# Substitutions in a minibinder against AP complex subunit sigma

The target was the eukaryotic AP complex subunit sigma.

Target sequence: MNLLGKLIRFILIQNRAGKTRLAKWYMQFDDDEKQKLIEEVHAVVTVRDAKHTNFVEVTPAPILSAPQFRNFKIIYRRYAGLYFCICVDVNDNNLAYLEAIHNFVEVLNEYFHNVCELDLVFNFYKVYTVVDEMFLAGEIRETSQTKVLKQLLMLQSLE

Starting binder sequence: MTITVNREEAEEIARRLRAQAGDDPALREVAERLRRFLEENEGDDEEEQEFEFDLRGKRFTMIIE

Predicted complex (target, then binder):
Amino acid sequence: MNLLGKLIRFILIQNRAGKTRLAKWYMQFDDDEKQKLIEEVHAVVTVRDAKHTNFVEVTPAPILSAPQFRNFKIIYRRYAGLYFCICVDVNDNNLAYLEAIHNFVEVLNEYFHNVCELDLVFNFYKVYTVVDEMFLAGEIRETSQTKVLKQLLMLQSLE
Amino acid sequence: MTITVNREEAEEIARRLRAQAGDDPALREVAERLRRFLEENEGDDEEEQEFEFDLRGKRFTMIIE
């Protein structure tokens, strides 16, 4: 694993209609590129979700249509009516990122007691805290759900 | 960091930030700026509006459609 490479290109959480509930960009994309990536990820995951009912989905690479994204793949899970998507290089380890999505959702479930879409919307800045704790600078940094939850609860007590 | 919301959701976020702020000047400032942004753009039926702010060293963009 090349830690100096940009391992995670971006993280997206989208509802089924394609509305972005979280976007974290680890690479520099202009606004047109961001919009195109948002639209293409939505198209890919909803088409694959309709054909594959398995909650563990990894898109074969390359899957995005634009030539500048040909080395990107989307690793995703559907949870609580949302698509949790991580974009990485086509050569990256699928299992590590699938586990990272699982851990992220479990932290949210412990904090929100069965997380739903509106929990993410109304508490978005707390959700971004979890993202930054678990995925610093485009790398999987913290894998302990307990440590991330303790940090979130500690920040809440300072409010 | 970006979130897309409708106006009703943005108004609820502003209320929740204000309620959670207590004596935290950073949360209080963001809540007040968002409330004013929503008031200044009330009744505007243009496609989307963008509210940017910094909180705890992080940059956020709220897209309101």
């Amino acid at each position: 694993m090349n830690l100096l490479g940009k391992l995670i290109r971006f993280i997206l959480i989208q509802n089924r209609a394609g509305k972005t509930r979280l976007a974290k960009w680890y690479m520099q994309f202009d606004d047109d590129e961001k919009q195109k990536l948002i639209e293409e990820v939505h198209a890919v995951v909803t088409v694959r979700d309709a054909k594959h009912t398995n909650f563990v989905e990894v898109t074969p690479a390359p899957i995005l249509s634009a030539p500048q994204f040909r080395n990107f793949k989307i690793i995703y899970r559907r949870y609580a009516g949302l698509y949790f998507c991580i974009c990485v290089d086509v050569n990256d380890n699928n299992l590590a990122y699938l586990e990272a999505i699982h851990n992220f959702v479990e932290v949210l479930n412990e904090y929100f007691h069965n997380v739903c879409e509106l929990d993410l919307v109304f508490n978005f800045y707390k959700v971004y805290t979890v993202v930054d704790e678990m995925f610093l600078a485009g790398e999987i940094r913290e894998t302990s759900q307990t440590k991330v939850l303790k940090q979130l609860l500690m920040l809440q007590s300072l409010e | 960091m970006t979130i897309t919301v409708n106006r009703e959701e943005a108004e609820e976020i502003a209320r929740r930030l204000r309620a959670q702020a207590g004596d935290d000047p950073a949360l209080r400032e963001v809540a007040e700026r968002l409330r004013r942004f929503l008031e200044e753009n009330e009744g505007d039926d243009e496609e989307e509006q963008e509210f940017e702010f910094d909180l705890r060293g992080k940059r956020f963009t709220m897209i309101i459609e």

All structures and binding effects described here were computed, and only experiments could confirm them.

## 1. M1F and E12A

With M1F and E12A, the binder was predicted to bind less avidly than the starting design, which remained the incumbent. At the start of the binder's first strand, M1 had rested against target Y128, whereas F1 also reached target K24, V131 and D132. In the first helix, A12 retained the contact that E12 had made with target F122. Binder Q20 gained a hydrogen bond to target N123. These broader contacts did not explain the decline, and neither substitution could be singled out.

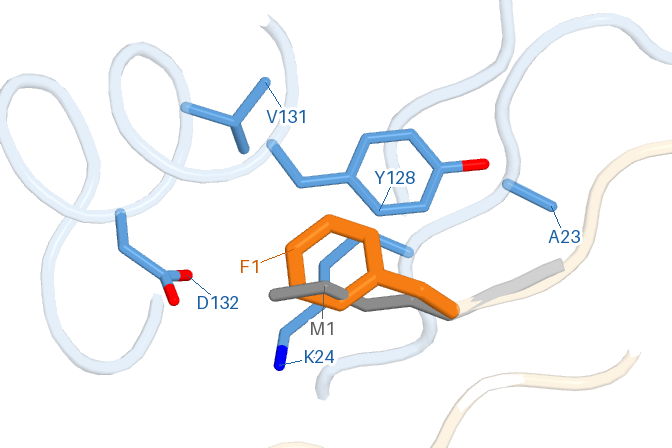
M1F is shown with target K24, Y128, V131 and D132, with the old side chain in gray, the new one in orange and target residues in blue. These views use one predicted model apiece and draw its polar contacts as dashes; the text goes by what most predictions agree on, which may be fewer bonds.

## 2. I13S

The I13S form was predicted to grip the target far less tightly than the incumbent and was discarded. From the binder's first helix, I13 had lain against target V121, F122 and F124, a hydrophobic patch suited to a branched aliphatic side chain. The serine variant could not be placed reliably on the target, so its contacts were unknown. A small polar residue probably covered this patch poorly.

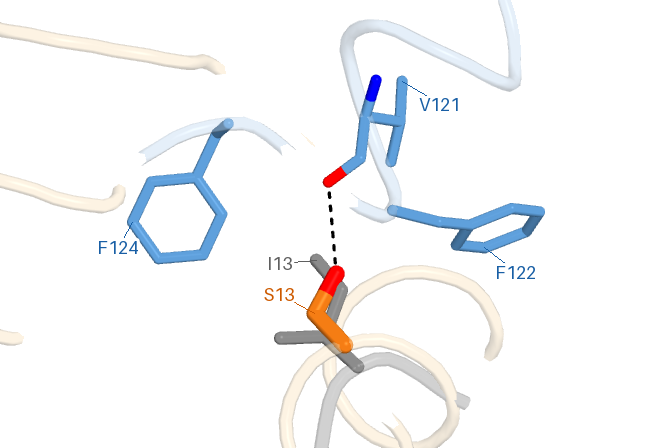
I13S is shown with target V121, F122 and F124.

## 3. E9A and R56Y

Together, E9A and R56Y greatly weakened predicted binding, and the incumbent stood. Binder E9, in the first helix, had formed a salt bridge with target R21 and contacted target V121 and F122. Alanine lost the bridge and only grazed those two hydrophobic residues. In a binder loop, tyrosine at position 56 exchanged a salt bridge with target E159 for contacts with target Y125 and L155. Binder T4 also lost contact with target K19. The loss of charge pairing was a plausible cause, although its share at each site was unresolved.

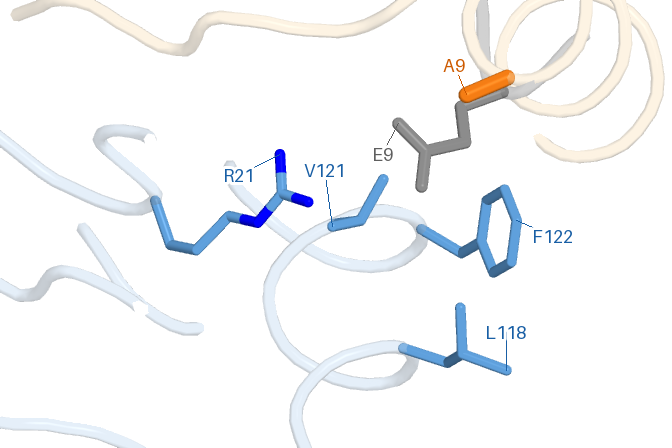
E9A is shown with target R21, L118, V121 and F122.

## 4. T4F

For this binder, T4F helped predicted binding, and the variant became the incumbent. T4, in the first strand, had touched target K19 and formed backbone hydrogen bonds involving target T20 and R21. F4 instead lay across target T20, R21, L22 and A23 and reached I38 in a target helix. Its backbone now paired with that of target R21 rather than T20.

The surrounding contacts shifted as well. Binder V5 met target V121, and binder R56 and K58 met target Y125. Binder I3 left target R21 and V121, and binder E9 also left V121. The aromatic ring probably buried nonpolar surface that threonine could not reach, while seating the strand differently along the target.

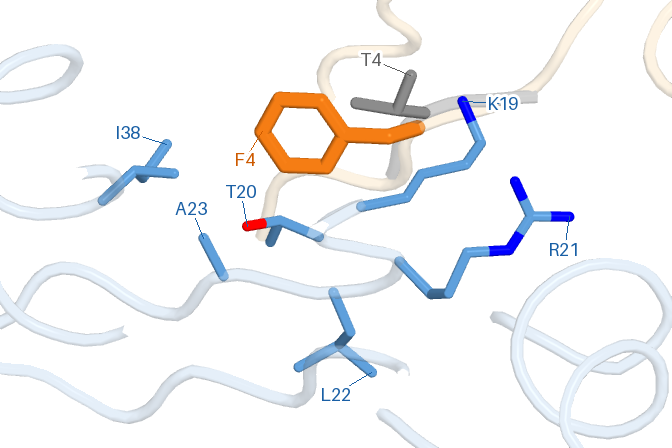
T4F is shown with target K19, T20, R21, L22, A23 and I38.

## 5. E11L and D23G

E11L and D23G likely made the design a tighter binder than the incumbent, according to the prediction, and both were carried forward alongside T4F. Neither position 11, in the first helix, nor position 23, in a loop, contacted the target consistently before or after the change. The contacts therefore offered no explanation. Removing the acidic side chains may have influenced the binder's fold or overall charge, but neither substitution was tested alone.

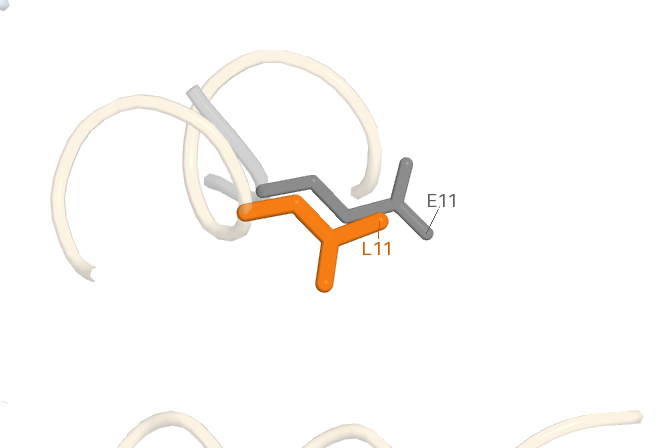
E11L is shown, with no target residue near enough to be drawn.

## 6. I3D

In comparison to the incumbent, the binder carrying I3D showed a large loss of predicted affinity and was dropped. I3, in the first strand, had nestled against target L22 and F124. No dependable bound arrangement emerged for the aspartate variant. Burying a carboxylate between nonpolar side chains is costly, and aspartate also favors strands less than isoleucine does, so either effect could have contributed.

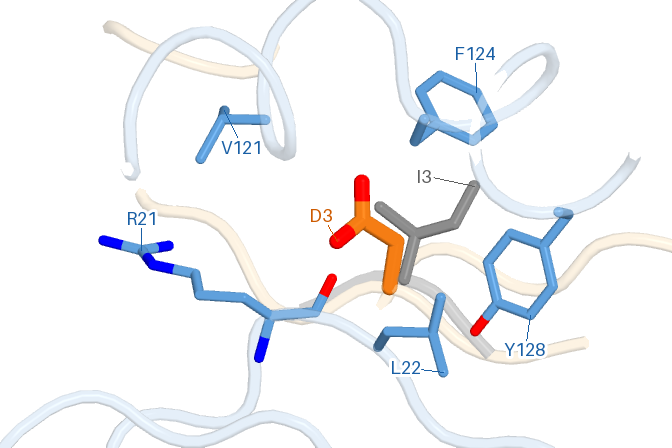
I3D is shown with target R21, L22, V121, F124 and Y128.

## 7. L55Y

The binder with L55Y was expected to bind less avidly than the incumbent, so leucine was retained. Both leucine and tyrosine at this position in the second strand contacted target Y125. With tyrosine present, however, binder R56 and K58 no longer lay against that residue. The larger ring may have crowded its neighbors away from a surface that leucine had allowed them to share.

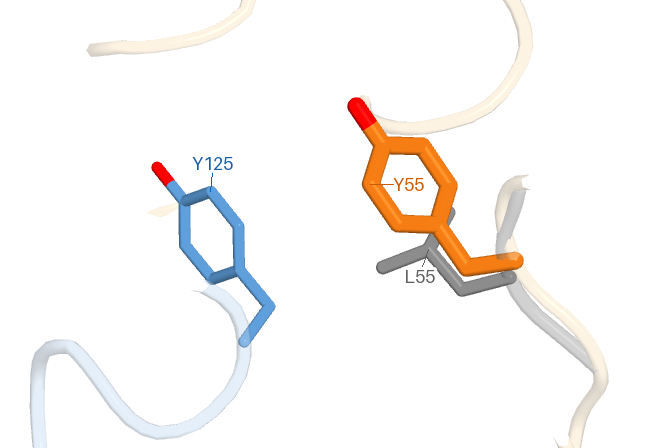
L55Y is shown with target Y125.

## 8. I13A and F53I

The form carrying I13A and F53I gripped the target much less tightly in the prediction and was rejected. A13 still touched target F122, as I13 had, and I53 in the second strand still touched target F124, as F53 had. Elsewhere, binder F4 lost contact with target I38. Both substitutions reduced hydrophobic bulk and probably left the target's aromatic patch less well covered. This agreed with the I13S result, although the step did not separate the two effects.

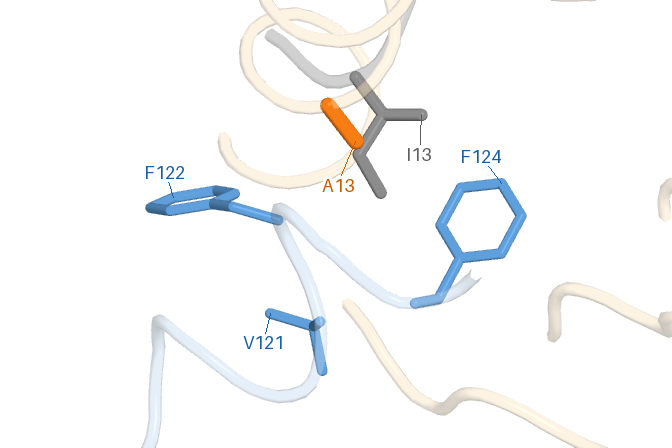
I13A is shown with target V121, F122 and F124.

## 9. M1S and F4D

M1S and F4D sharply weakened computed binding, and neither was kept. Serine preserved the contact of M1 with target Y128. Aspartate at position 4 gave up the ring's contacts with target R21, L22, A23 and I38, settling by target K19 and T20 and hydrogen-bonding to the T20 backbone.

Binder V5 left target V121, and binder R56 and K58 lost their packing with target Y125, while binder I3, E9 and I13 regained contacts seen in the starting design. This reversal of the T4F rearrangement suggested that losing the ring mattered, although M1S may have contributed.

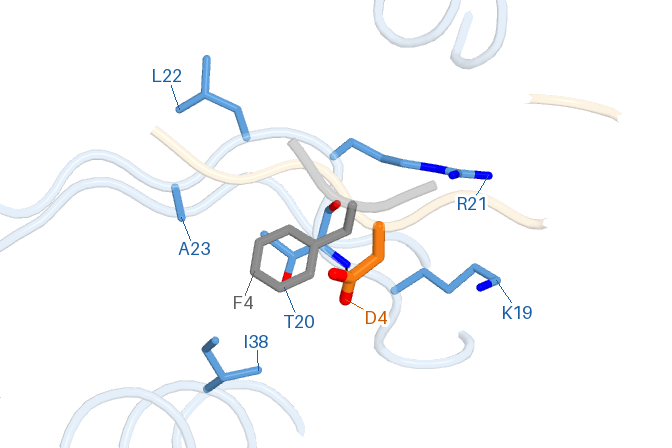
F4D is shown with target K19, T20, R21, L22, A23 and I38.

## 10. F53Y and R56M

For this binder, F53Y and R56M strongly hindered predicted binding, leaving the incumbent in place. Y53 remained against target F124 but brought a hydroxyl to a nonpolar contact. M56 remained against target Y125 but lacked the backbone hydrogen bond that R56 had made there, and binder K58 lost its contact with Y125. A poorly accommodated hydroxyl or a less well anchored loop could each have accounted for the loss.

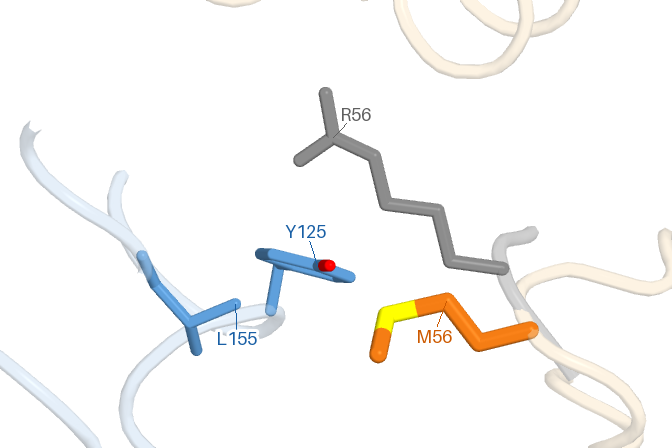
R56M is shown with target Y125 and L155.

## 11. F4M and E65D

F4M and E65D likely produced a looser binder than the incumbent, as modelled, and were not adopted. At the binder's C terminus, D65 kept the salt bridge that E65 had formed with target K19. M4 lay by target K19 and T20, no longer reaching target L22, A23 or I38, and its backbone paired with T20 instead of R21. The contacts of binder V5 with target V121, and of binder R56 and K58 with target Y125, again disappeared.

Methionine thus resembled threonine and aspartate at this position despite being hydrophobic. The site seemed to favor a broad, rigid ring, though an effect of shortening residue 65 could not be excluded.

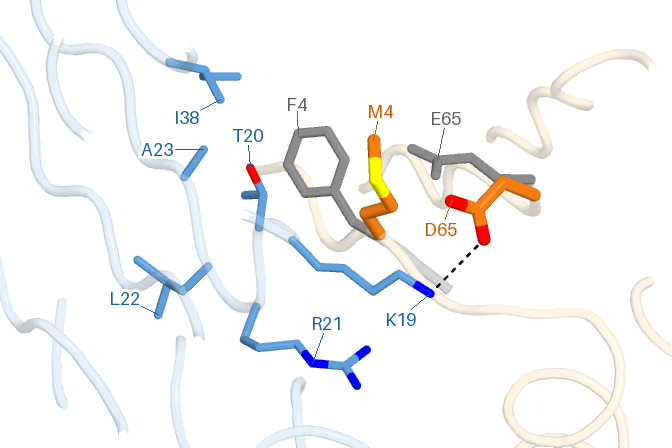
F4M and E65D are shown with target K19, T20, R21, L22, A23 and I38.

## 12. F53W and L55P

Relative to the incumbent, the binder carrying F53W and L55P showed a steep drop in predicted affinity and was set aside. W53 kept the contact with target F124, but P55 only brushed target Y125, against which leucine had rested. Binder R56 also lost its packing with Y125, and binder F4 withdrew from target L22 and I38. Proline lacks a backbone amide hydrogen and may have distorted the second strand, while the bulk of tryptophan could have added strain.

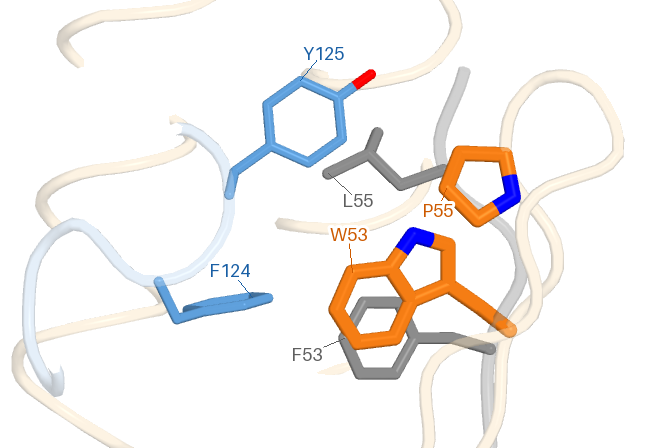
F53W and L55P are shown with target F124 and Y125.

## 13. A26E and R56D

The binder with A26E and R56D was predicted to bind far less avidly than the incumbent, which was retained. Position 26, in the second helix, made no persistent target contact with either residue. D56 scarcely reached target Y125 and lost the backbone hydrogen bond. Binder F4 also left target L22 and A23, and binder V5 left target V121. Aspartate was probably too short to cover the tyrosine ring, and it reversed the charge of a position that had earlier paired with target E159. An indirect effect of A26E remained possible.

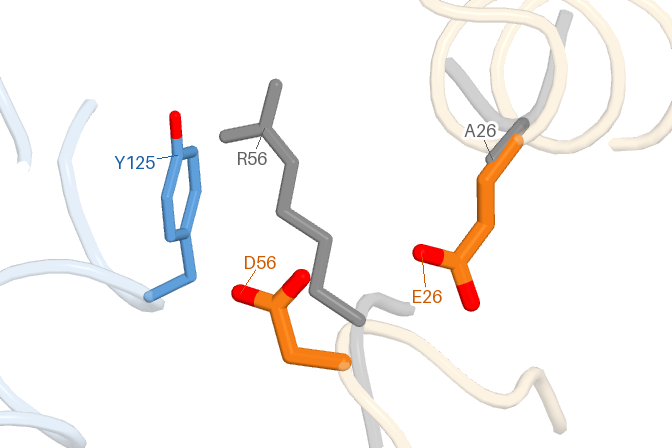
R56D and A26E are shown with target Y125.

## 14. E12V and F53Q

The form with E12V and F53Q was predicted to grip the target less tightly than the incumbent and was not pursued. V12 maintained the contact of E12 with target F122, whereas Q53 no longer engaged target F124 or any other target residue consistently. Binder F4 lost target L22 and A23, and binder K58 lost target Y125.

New contacts, including binder I13 with target F124 and a salt bridge from binder R56 to target E159, evidently did not compensate. Loss of the aromatic contact was a plausible cause, but valine's low helix propensity could also have mattered.

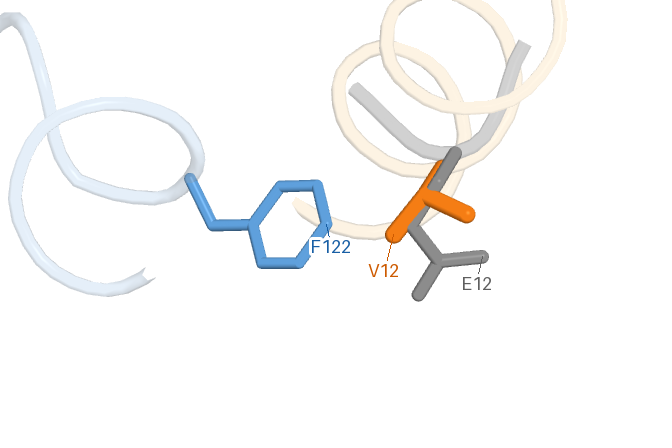
E12V is shown with target F122.

## 15. M1Q

M1Q weakened predicted binding, so methionine stayed. Glutamine kept the contact with target Y128 and added one with target K24. Binder I13 gained target F124, while binder V5 lost target V121. Methionine's flexible, nonpolar side chain may have suited the tyrosine ring better than an amide did. Polarity was not necessarily the whole explanation, since the variant containing M1F had also declined. In both cases, reaching K24 came with no overall benefit.

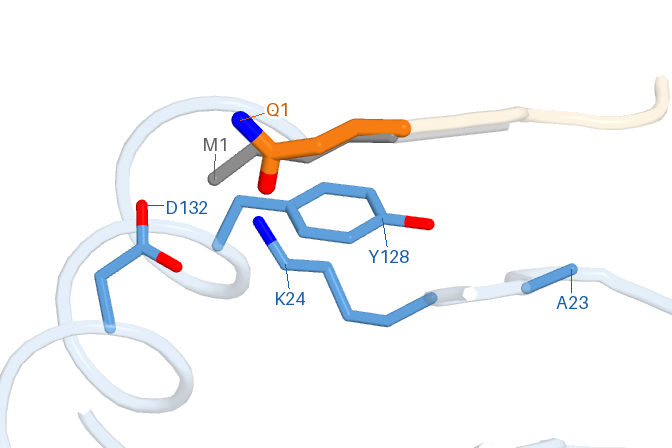
M1Q is shown with target A23, K24, Y128 and D132.

## 16. F53I

For this binder, F53I hindered predicted binding, and the incumbent was kept. I53 still touched target F124, and binder M1 and I13 gained contacts with target K24 and F124, respectively. Binder F4, however, lost target L22, A23 and I38. The shape of F53 may therefore have helped to hold the binder in a position that let F4 seat fully. The decline was smaller than in step 8, which suggested that I13A had added a penalty of its own there.

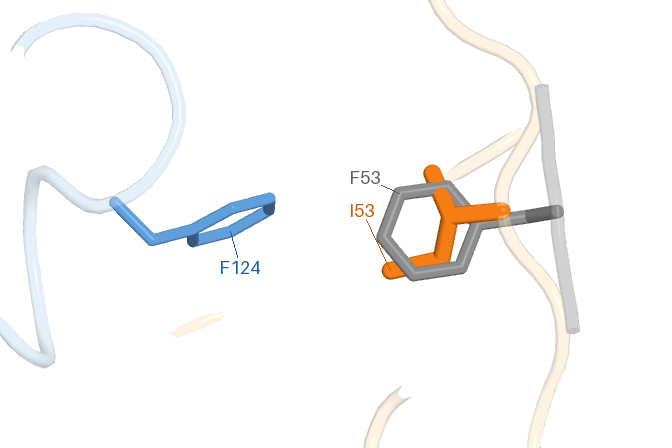
F53I is shown with target F124.

## Final design and target preferences

The best design was the incumbent from step 5, carrying T4F, E11L and D23G. It was predicted to bind far better than the starting design, and its interface was modelled with confidence.

Final binder sequence: MTIFVNREEALEIARRLRAQAGGDPALREVAERLRRFLEENEGDDEEEQEFEFDLRGKRFTMIIE

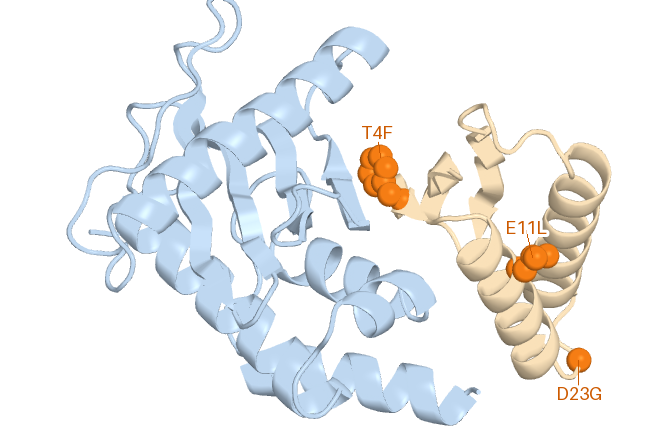
The whole final complex is shown with the target in pale blue, the binder in pale orange and the side chains that differ from the start as orange spheres.

The predictions favored a binder strand that paired through its backbone with target R21 and A23, with phenylalanine at position 4 reaching target L22 and I38. They also favored close hydrophobic cover of target V121, F122, F124, Y125 and Y128. Binder M1, I3, V5, I13, F53, L55 and F60 supplied this cover, although V5 and F60 were never varied. Single substitutions supported methionine at position 1, isoleucine at 3 and 13, phenylalanine at 53 and leucine at 55.

Around this core, the favored design paired binder E9 with target R21, binder K58 with target D132 and binder E65 with target K19, and placed the long side chain of binder R56 against target Y125. Evidence for these charged positions was less direct, because they were changed only in pairs or not at all. Binder L11 and G23 were favored together, for reasons the contacts did not reveal.

The predictions argued against charged or small polar residues at positions 3 and 13, against giving up the phenylalanine at 4 or 53, and against added bulk or, less certainly, proline at 55.